Designing a nanobody against a Burkholderia MmcQ/YjbR family protein

The target was an MmcQ/YjbR family DNA-binding protein from Burkholderia, or possibly one domain of it.

Target sequence: MTSNPLSSPANDQPLGAAASRHADRYAPRIEAGGIVFHLRLAGGLRVEHIGIPFECRGRVFAIHRAPLLGVMQASRYDVADAATGWSIAGLRGDSVDEARAIALEALGRLSPAEWQRKFREMAKRS

Starting nanobody, numbered sequentially like the target: QVQLAESGGGLVQAGGSLRLSCAASGRISRGYYMGWFRQAPGKERDFVAGITGQNGGTYYADSVKGRFTITRDNYKNTLYLQMDSLKPEDTAVYYCKGFRLNMRSGKRYVVWGQGTLVTVSS

Modelled complex:
């Protein structure tokens, strides 16, 4: 159930002026303790995917295993930005708990300016 | 380049305690995630505990919560794992891991220690 489209249209307008038209179609959602989001893959592919959510500075991330396209590492967990579907380079662990810990450390070190630039750039990679 | 060396493993009876140490041969900045992993015979390497350099946050596998404590001594450049209430299921080779990530380039710097054996007899 969408929560509240009418109460904040003026200030919450997504400002479709940016290239975010597809965000609503691909918005992530929490379901039964997991997160359903649309993982971006090489070649412009998008796939519905499931992960374990966590938050950092109010932004939701998903710990997931990349879909196998061939022989892959058996115990690797990647970290994706749930809103854009992009996995974040270098953020991965050999367990869910490790991936979360590594991600919180690395993301937590970003300055406000680095944070904004990182995720603005990721949003533009549609 | 950081190198890691574990010590403190040994044989202990169930219910006992051990303290593992991981000495680093280089400055560990607050940008390093540090952690302990273990590998039991015939099993894959599993996460045990981690500590972040930024805020000192600690993270534990469910199987060790309440029994193990990870700490870090910045003066000695050493990571510790206090293991209490040991069970035979804790028998494994324990490894220390250090990890740093350049968020701009995505380049990873991972280092593992050589491992120290912990045997818990019933």
């Amino acid at each position: 159930m969408t929560s509240n489209p009418l109460s904040s249209p003026a200030n919450d307008q997504p400002l479709g002026a940016a290239a975010s038209r597809h965000a609503d179609r691909y918005a992530p959602r929490i379901e039964a303790g997991g997160i359903v989001f649309h993982l971006r893959l090489a070649g412009g592919l998008r796939v519905e995917h499931i992960g374990i959510p966590f938050e950092c500075r109010g932004r939701v991330f998903a710990i997931h295993r990349a879909p196998l396209l061939g022989v892959m590492q058996a115990s690797r967990y990647d970290v994706a930005d749930a809103a854009t579907g992009w996995s974040i380079a270098g953020l991965r662990g050999d367990s869910v708990d490790e991936a979360r810990a590594i991600a919180l450390e690395a993301l937590g070190r970003l300055s406000p300016a680095e944070w904004q630039r990182k995720f603005r750039e990721m949003a533009k990679r549609s | 380049q950081v190198q890691l060396a574990e010590s403190g493993g040994g044989l202990v009876q169930a219910g006992g305690s051990l303290r593992l140490s991981c000495a680093a041969s280089g400055r560990i900045s607050r940008g390093y995630y540090m952690g302990w992993f273990r590998q039991a015979p015939g099993k894959e390497r599993d996460f045990v505990a981690g500590i972040t350099g930024q805020n000192g946050g600690t993270y534990y596998a469910d199987s060790v919560k309440g029994r193990f404590t990870i700490t870090r001594d910045n003066y000695k450049n050493t990571l510790y794992l206090q293991m209490d209430s040991l069970k035979p299921e804790d028998t494994a080779v324990y490894y220390c891991k250090g990890f740093r990530l350049n968020m701009r380039s995505g380049k990873r710097y991972v280092v593992w220690g050589q491992g120290t054996l912990v045997t818990v007899s019933s």

All structures and binding effects described here were inferred by computation rather than observed in experiments.

The first variant carried Q54Y in the binder's CDR2. The glutamine had packed against target R109 and made a backbone hydrogen bond to target E105, both in a helix. The prediction was that adopting Q54Y would hold the target more tightly. The tyrosine kept the bond and lay against target E105, G108 and R109, so its broad ring probably covered the helix more fully. This variant became the parent, the design on which further mutations were made.

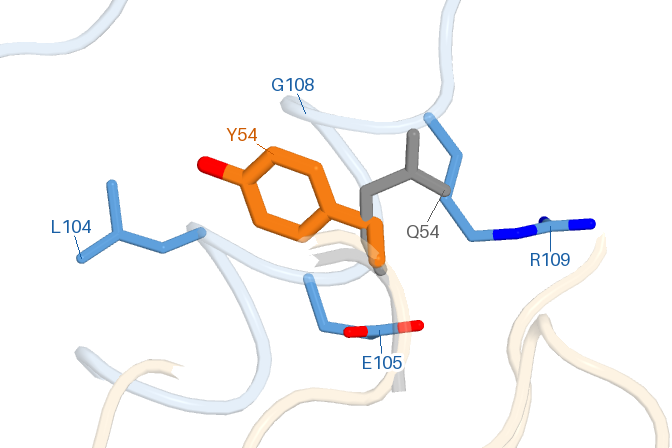
Q54Y beside target E105, G108 and R109, with the old side chain in gray, the new one in orange and target residues in blue. In every panel, a dashed line is a polar contact in that particular model; the description keeps to bonds found in a majority of the models.

Next came F99Y in CDR3, where the phenylalanine had rested on target I102. With F99Y, the binder was predicted to grip the target worse. The new hydroxyl bonded to the backbone of target G90, but binder R108 lost its hydrogen bonds to the backbone of target G90 and R92, and binder M103 lost its bond to target K118. The gain apparently did not repay these losses, and the parent was kept.

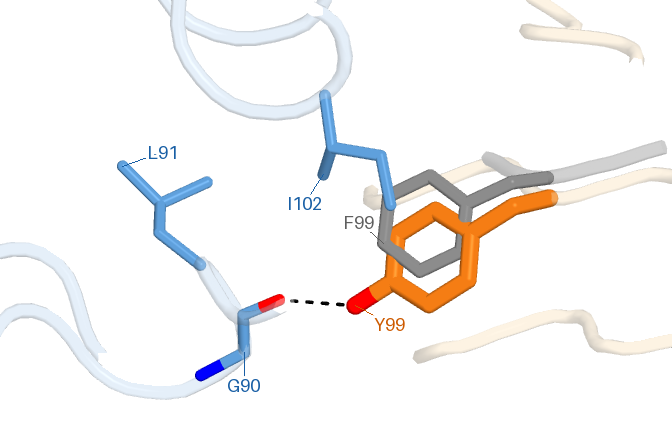
F99Y near target G90, L91 and I102.

T52N+L101Q+M103W altered CDR2 and CDR3 together. Binder T52 had touched target E105, L101 had lain against target G90, L91 and A106, and M103 had contacted target A106, L110 and K118. Judged against the parent, this variant's computed hold was far looser, and it was discarded. No reliable bound arrangement emerged. A polar glutamine and a bulky tryptophan may have suited the largely nonpolar patch poorly, although no mutation could be blamed individually.

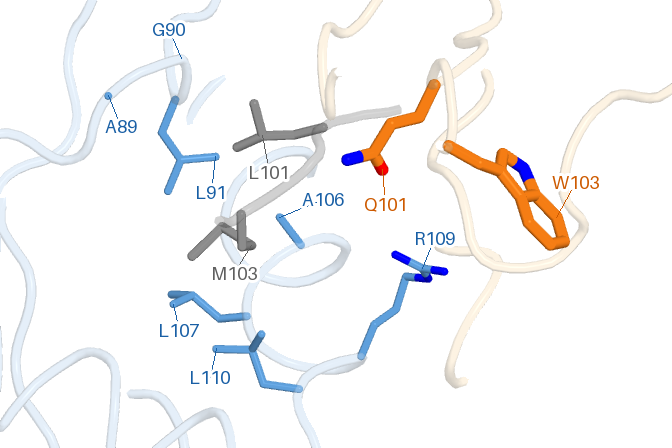
L101Q and M103W overlaid on the parent's pose, near target G90, L91, A106 and L110.

In Y32R+G106I+R108D, binder Y32 of CDR1 had only grazed target E105, and G106 of CDR3 had grazed target A89 and G90. Binder R108 had packed against target G90 and R92 and bonded to their backbone. When introduced, these mutations severely impaired predicted binding and were dropped. The complex could not be modelled with confidence. Aspartate might seem a good partner for target R92, but it lacks arginine's reach and hydrogen bond donors, and replacing the glycine may also have strained the loop.

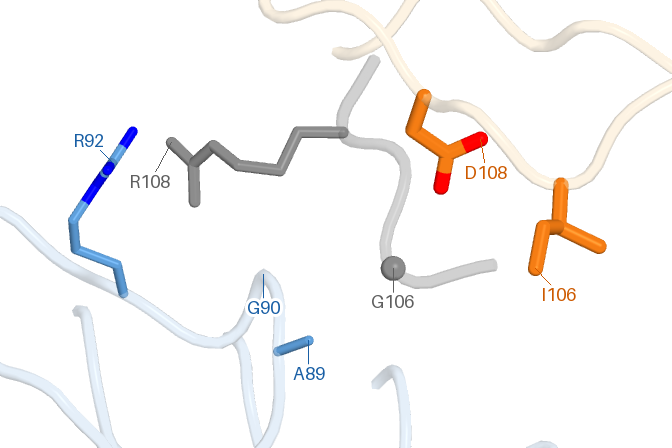
R108D and G106I overlaid on the parent's pose, near target A89, G90 and R92.

K97I changed a residue at the base of CDR3 that had formed a salt bridge with target E98. Versus the parent, this variant was predicted to be much the weaker binder, and the lysine stayed. No dependable pose was found. Because the mutation was made alone, it singled out this position: isoleucine probably left the target's carboxylate at the interface without a countercharge.

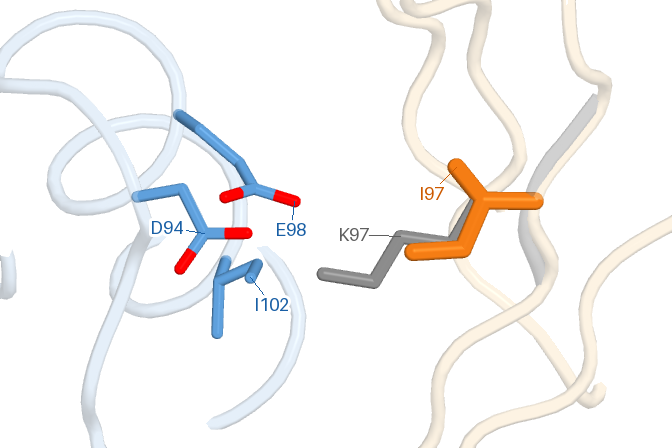
K97I overlaid on the parent's pose, near target D94, E98 and I102.

Y32K+Y54T+R108H replaced the binder's marginal Y32, the Y54 ring lying on target E105, G108 and R109, and the R108 bonded to target G90 and R92. Were this set adopted, the target was expected to be held more weakly. K32 found no lasting contact, T54 offered only a hydrogen bond to target E105, and H108 merely touched target G90. The shorter side chains at 54 and 108 plausibly covered too little surface, and the parent was retained.

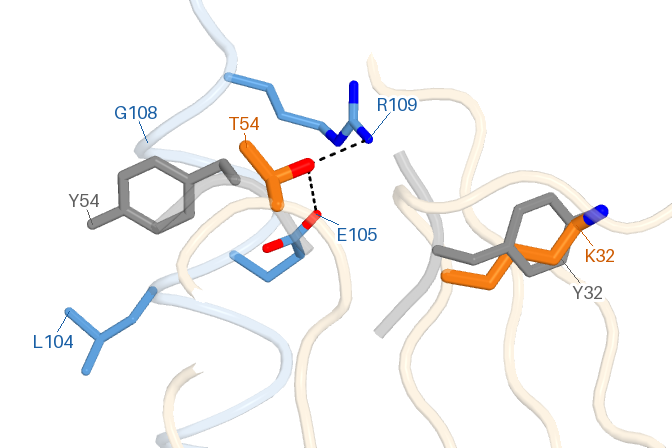
Y54T and Y32K near target E105, G108 and R109.

The next variant was Y33T+R100E+L101M. Binder Y33 in CDR1 had spanned target E98, A101, I102 and E105, R100 had sat near the like charge of target R109, and L101 had touched target G90, L91 and A106. With these mutations, the modelled grip was far worse, so none was kept. M101 preserved the leucine's contacts and E100 found no steady partner, while T33 scarcely reached the helix. Loss of the aromatic ring was the likeliest cause, though it was not tested alone.

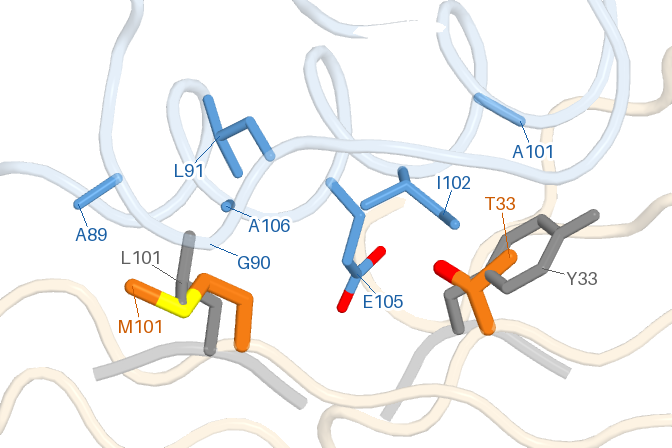
L101M and Y33T near target G90, L91, A101, I102 and A106.

G53N+N55L+F99Y paired two CDR2 mutations with the earlier CDR3 one. Binder G53 had made a backbone hydrogen bond to target E105, N55 had lacked a stable contact, and F99 had rested on target I102. Against the parent, the predicted hold was firmer, and this variant became the new parent. N53 kept the backbone bond, while L55 added another to target E105 and packed against it and G108. Y99 again bonded to target G90, and binder Y32 settled onto target E105, A106 and R109. Since F99Y alone had been unfavorable, the CDR2 mutations probably supplied the gain or changed how the tyrosine was accommodated.

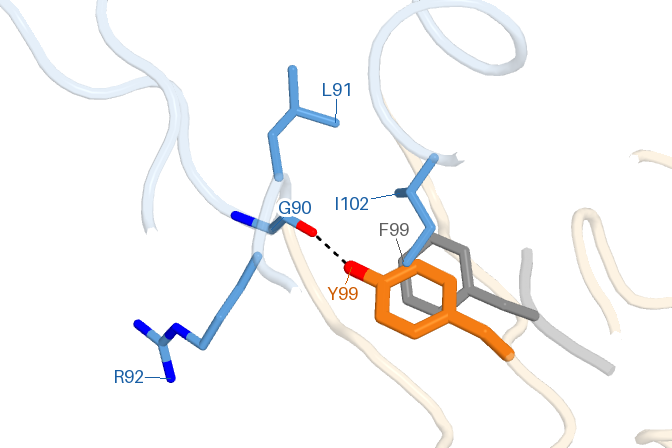
F99Y near target G90, R92 and I102.

T52L+N53Y+L55V reworked the same part of CDR2. Binder T52 had packed on target A101 and E105 and hydrogen bonded to the latter, while N53 and L55 had bonded to that glutamate through the backbone. In the computed complex, these mutations greatly impaired binding and were rejected. The backbone bonds survived, but L52 lacked the threonine's hydrogen bond, and binder Y32 lost its packing on the helix. The threonine's small size and hydroxyl may both have mattered.

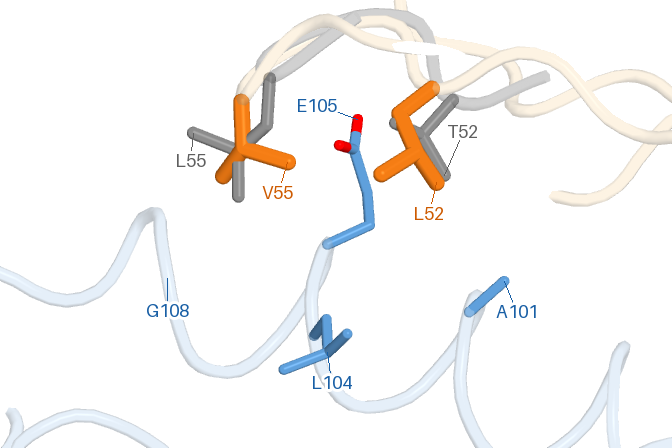
L55V and T52L near target A101, E105 and G108.

Y32T was then tried alone, removing a CDR1 ring that lay on target E105, A106 and R109. The variant was predicted to bind about as well as the parent, which stayed in place. Threonine touched only target E105, suggesting that the ring's additional contacts were worth little.

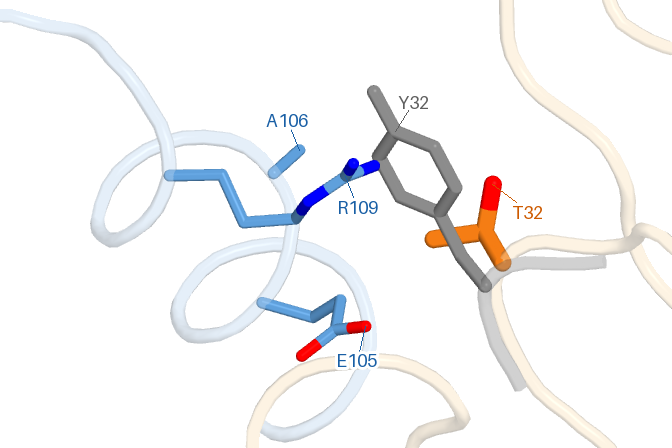
Y32T near target E105, A106 and R109.

In N53Y+G106R+R108M, binder N53 had made a backbone bond to target E105, G106 had brushed target A89 and G90, and R108 had packed on target G90 and R92. Adopting the set was predicted to leave the target held far more weakly, so it was set aside. No trustworthy pose remained to explain why. As before, changing binder G106 and R108 together may have disturbed CDR3, but N53Y could also have contributed.

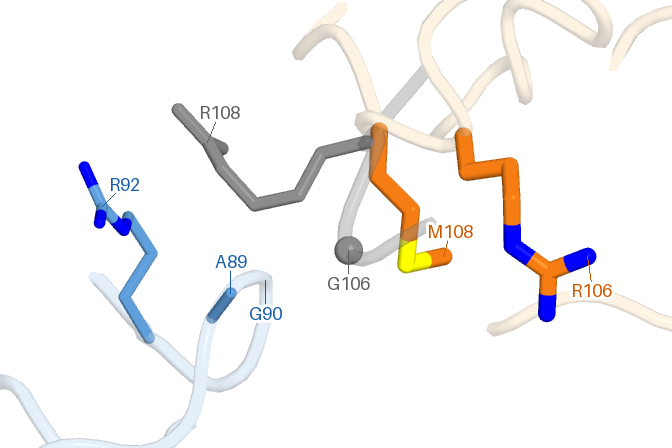
R108M and G106R overlaid on the parent's pose, near target A89, G90 and R92.

R104N replaced a CDR3 arginine that had no persistent contact with the target. With R104N, the computed grip was about the same, and the parent was unchanged. The asparagine found no steady partner either, consistent with a position that contributed little to the interface.

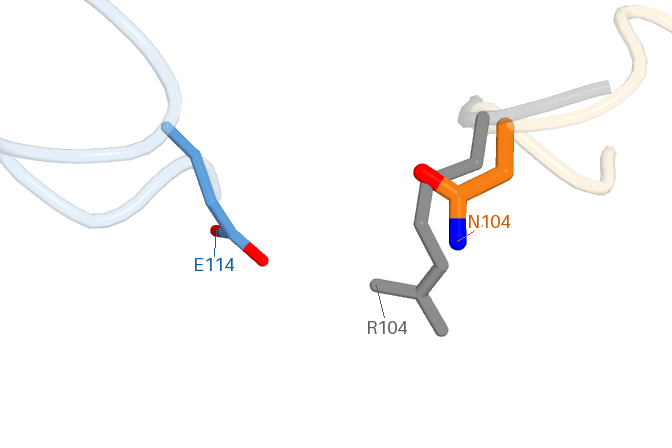
R104N with target E114.

Y54G+Y99G+L101D followed. Binder Y54 had covered target E105 and R109, Y99 had packed on target I102 and bonded to G90, and L101 had touched target G90. Judged against the parent, the modelled hold was far looser, and the variant was abandoned. G54 kept only its backbone bond, G99 lost steady contact, and D101 still touched target G90. Removing the rings probably cost packing and loosened the loops, while the aspartate brought charge to a nonpolar patch.

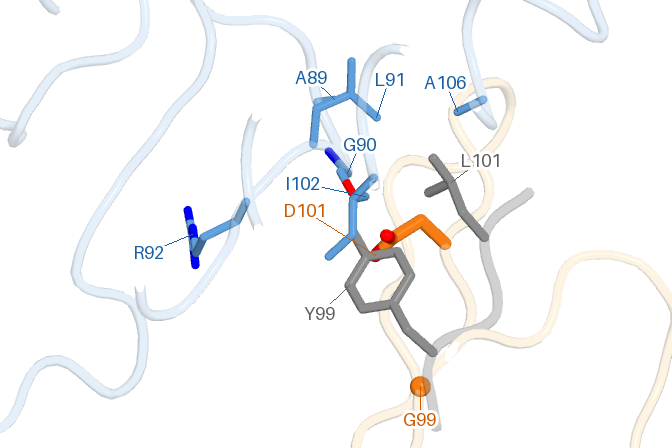
L101D and Y99G near target G90, L91, I102 and A106.

L101V shortened the CDR3 leucine that touched target G90. Introduced alone, it had no appreciable effect on predicted binding and was not carried forward. Valine kept the contact, and binder M103 gained packing on target L91 and a backbone bond to target K118. A smaller hydrophobic residue seemed to be sufficient here.

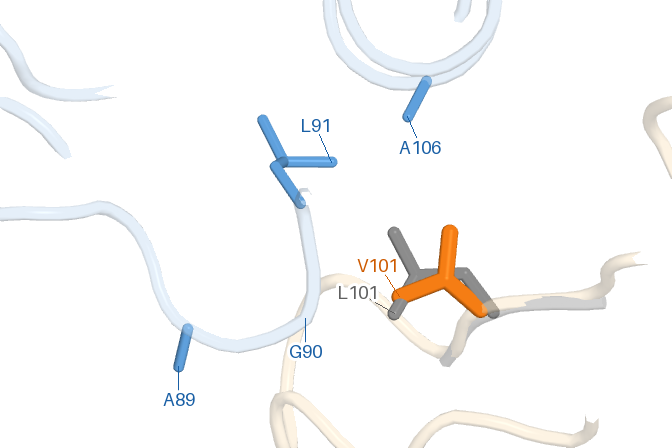
L101V near target G90, L91 and A106.

Y33Q+T52E+Y59F changed residues facing the helix. Binder Y33 had packed on target E98, A101 and I102 and hydrogen bonded to E98, T52 had contacted target A101 and E105, and Y59 in CDR2 had touched target A101. Versus the parent, this was expected to be a much weaker binder, and it was discarded. Its placement on the target was uncertain. A glutamate beside target E105 would likely be repelled, and glutamine could hardly replace the ring at 33, but the effects were not separated.

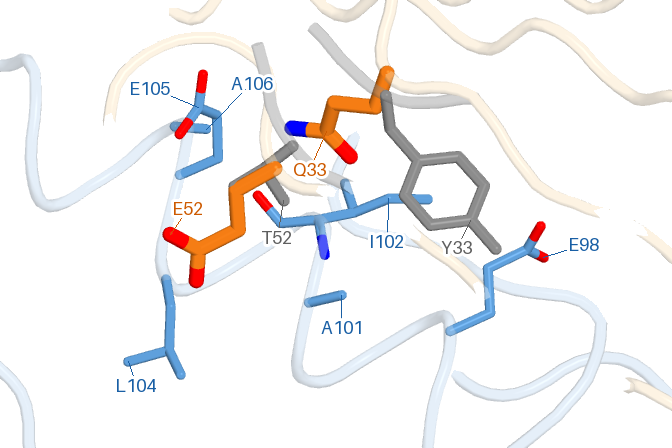
Y33Q and T52E overlaid on the parent's pose, near target E98, A101, I102 and E105.

T52M+Y54F+G56F lay wholly within CDR2. Binder T52 had hydrogen bonded to target E105, Y54 had packed on target E105 and R109, and G56 had only skimmed the glutamate. Were these mutations adopted, the predicted hold would be far weaker, so the parent stood. F54 preserved the tyrosine's contacts, but M52 lacked the hydrogen bond, F56 made no steady contact, and binder Y32 lost its packing. The bulkier residues at 52 and 56 were the more plausible causes.

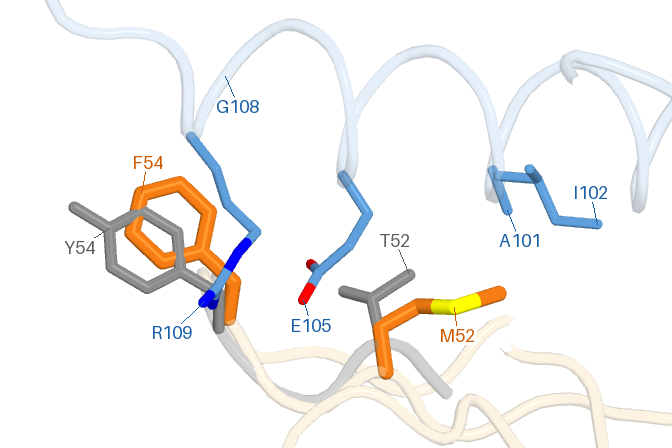
Y54F and T52M near target A101, E105 and R109.

Y32T+R100H+L101V combined mutations in CDR1 and CDR3. Binder Y32 had lain on target E105, A106 and R109, R100 had lacked a steady contact, and L101 had touched target G90. With this set, the binder was predicted to grip the target better, and it became the parent. T32 touched target E105, V101 touched target G90, and H100 had no lasting partner. Nearby, binder Y99 gained a hydrogen bond to the backbone of target R92, and binder M103 gained packing on target L91 and L107. Y32T and L101V had each been neutral alone, so R100H or the combination may have reseated CDR3.

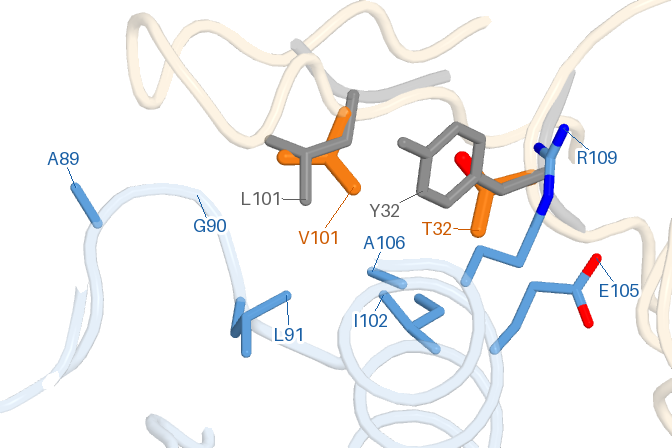
Y32T and L101V near target G90, L91, E105 and R109.

This last variant, Y32T+G53N+Q54Y+N55L+F99Y+R100H+L101V relative to the start, was the best overall. Its interface was modelled with confidence, and its predicted binding was far better than that of the starting nanobody.

Final sequence: QVQLAESGGGLVQAGGSLRLSCAASGRISRGTYMGWFRQAPGKERDFVAGITNYLGGTYYADSVKGRFTITRDNYKNTLYLQMDSLKPEDTAVYYCKGYHVNMRSGKRYVVWGQGTLVTVSS

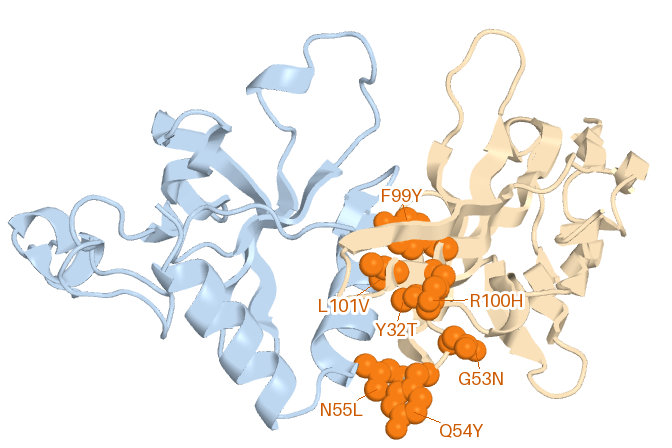
The final complex, with the target in pale blue, the binder in pale orange and side chains that differ from the start as orange spheres.

The predictions favored a binder that covered the target helix from E98 to R109 and met its acidic residues with suitable partners. The clearest requirement was a positive side chain at binder position 97, where lysine finally formed salt bridges with target D94 and E98. Binder Y33, F37 and F47 surrounded that site with aromatic rings. Target E105 was best served by a small hydroxyl-bearing residue at binder 52 and backbone hydrogen bonds from 53 to 55, with an aromatic ring at 54 and leucine at 55 adding packing.

In CDR3, the favored design had methionine at 103 against target L91, A106, L107 and L110, a modest hydrophobic residue at 101, and tyrosine at 99 reaching the backbone of target G90 and R92, though that tyrosine was adopted only alongside the CDR2 mutations. Binder positions 32 and 104 tolerated smaller polar residues. The predictions argued most directly against removing the charge at 97. On the weaker evidence of combined mutations, they also disfavored losing the rings at 33, 54 and 99, placing large or acidic residues at 52, making 101 polar, and replacing binder G56, G106 or R108, despite that arginine's nearness to the like charge of target R92.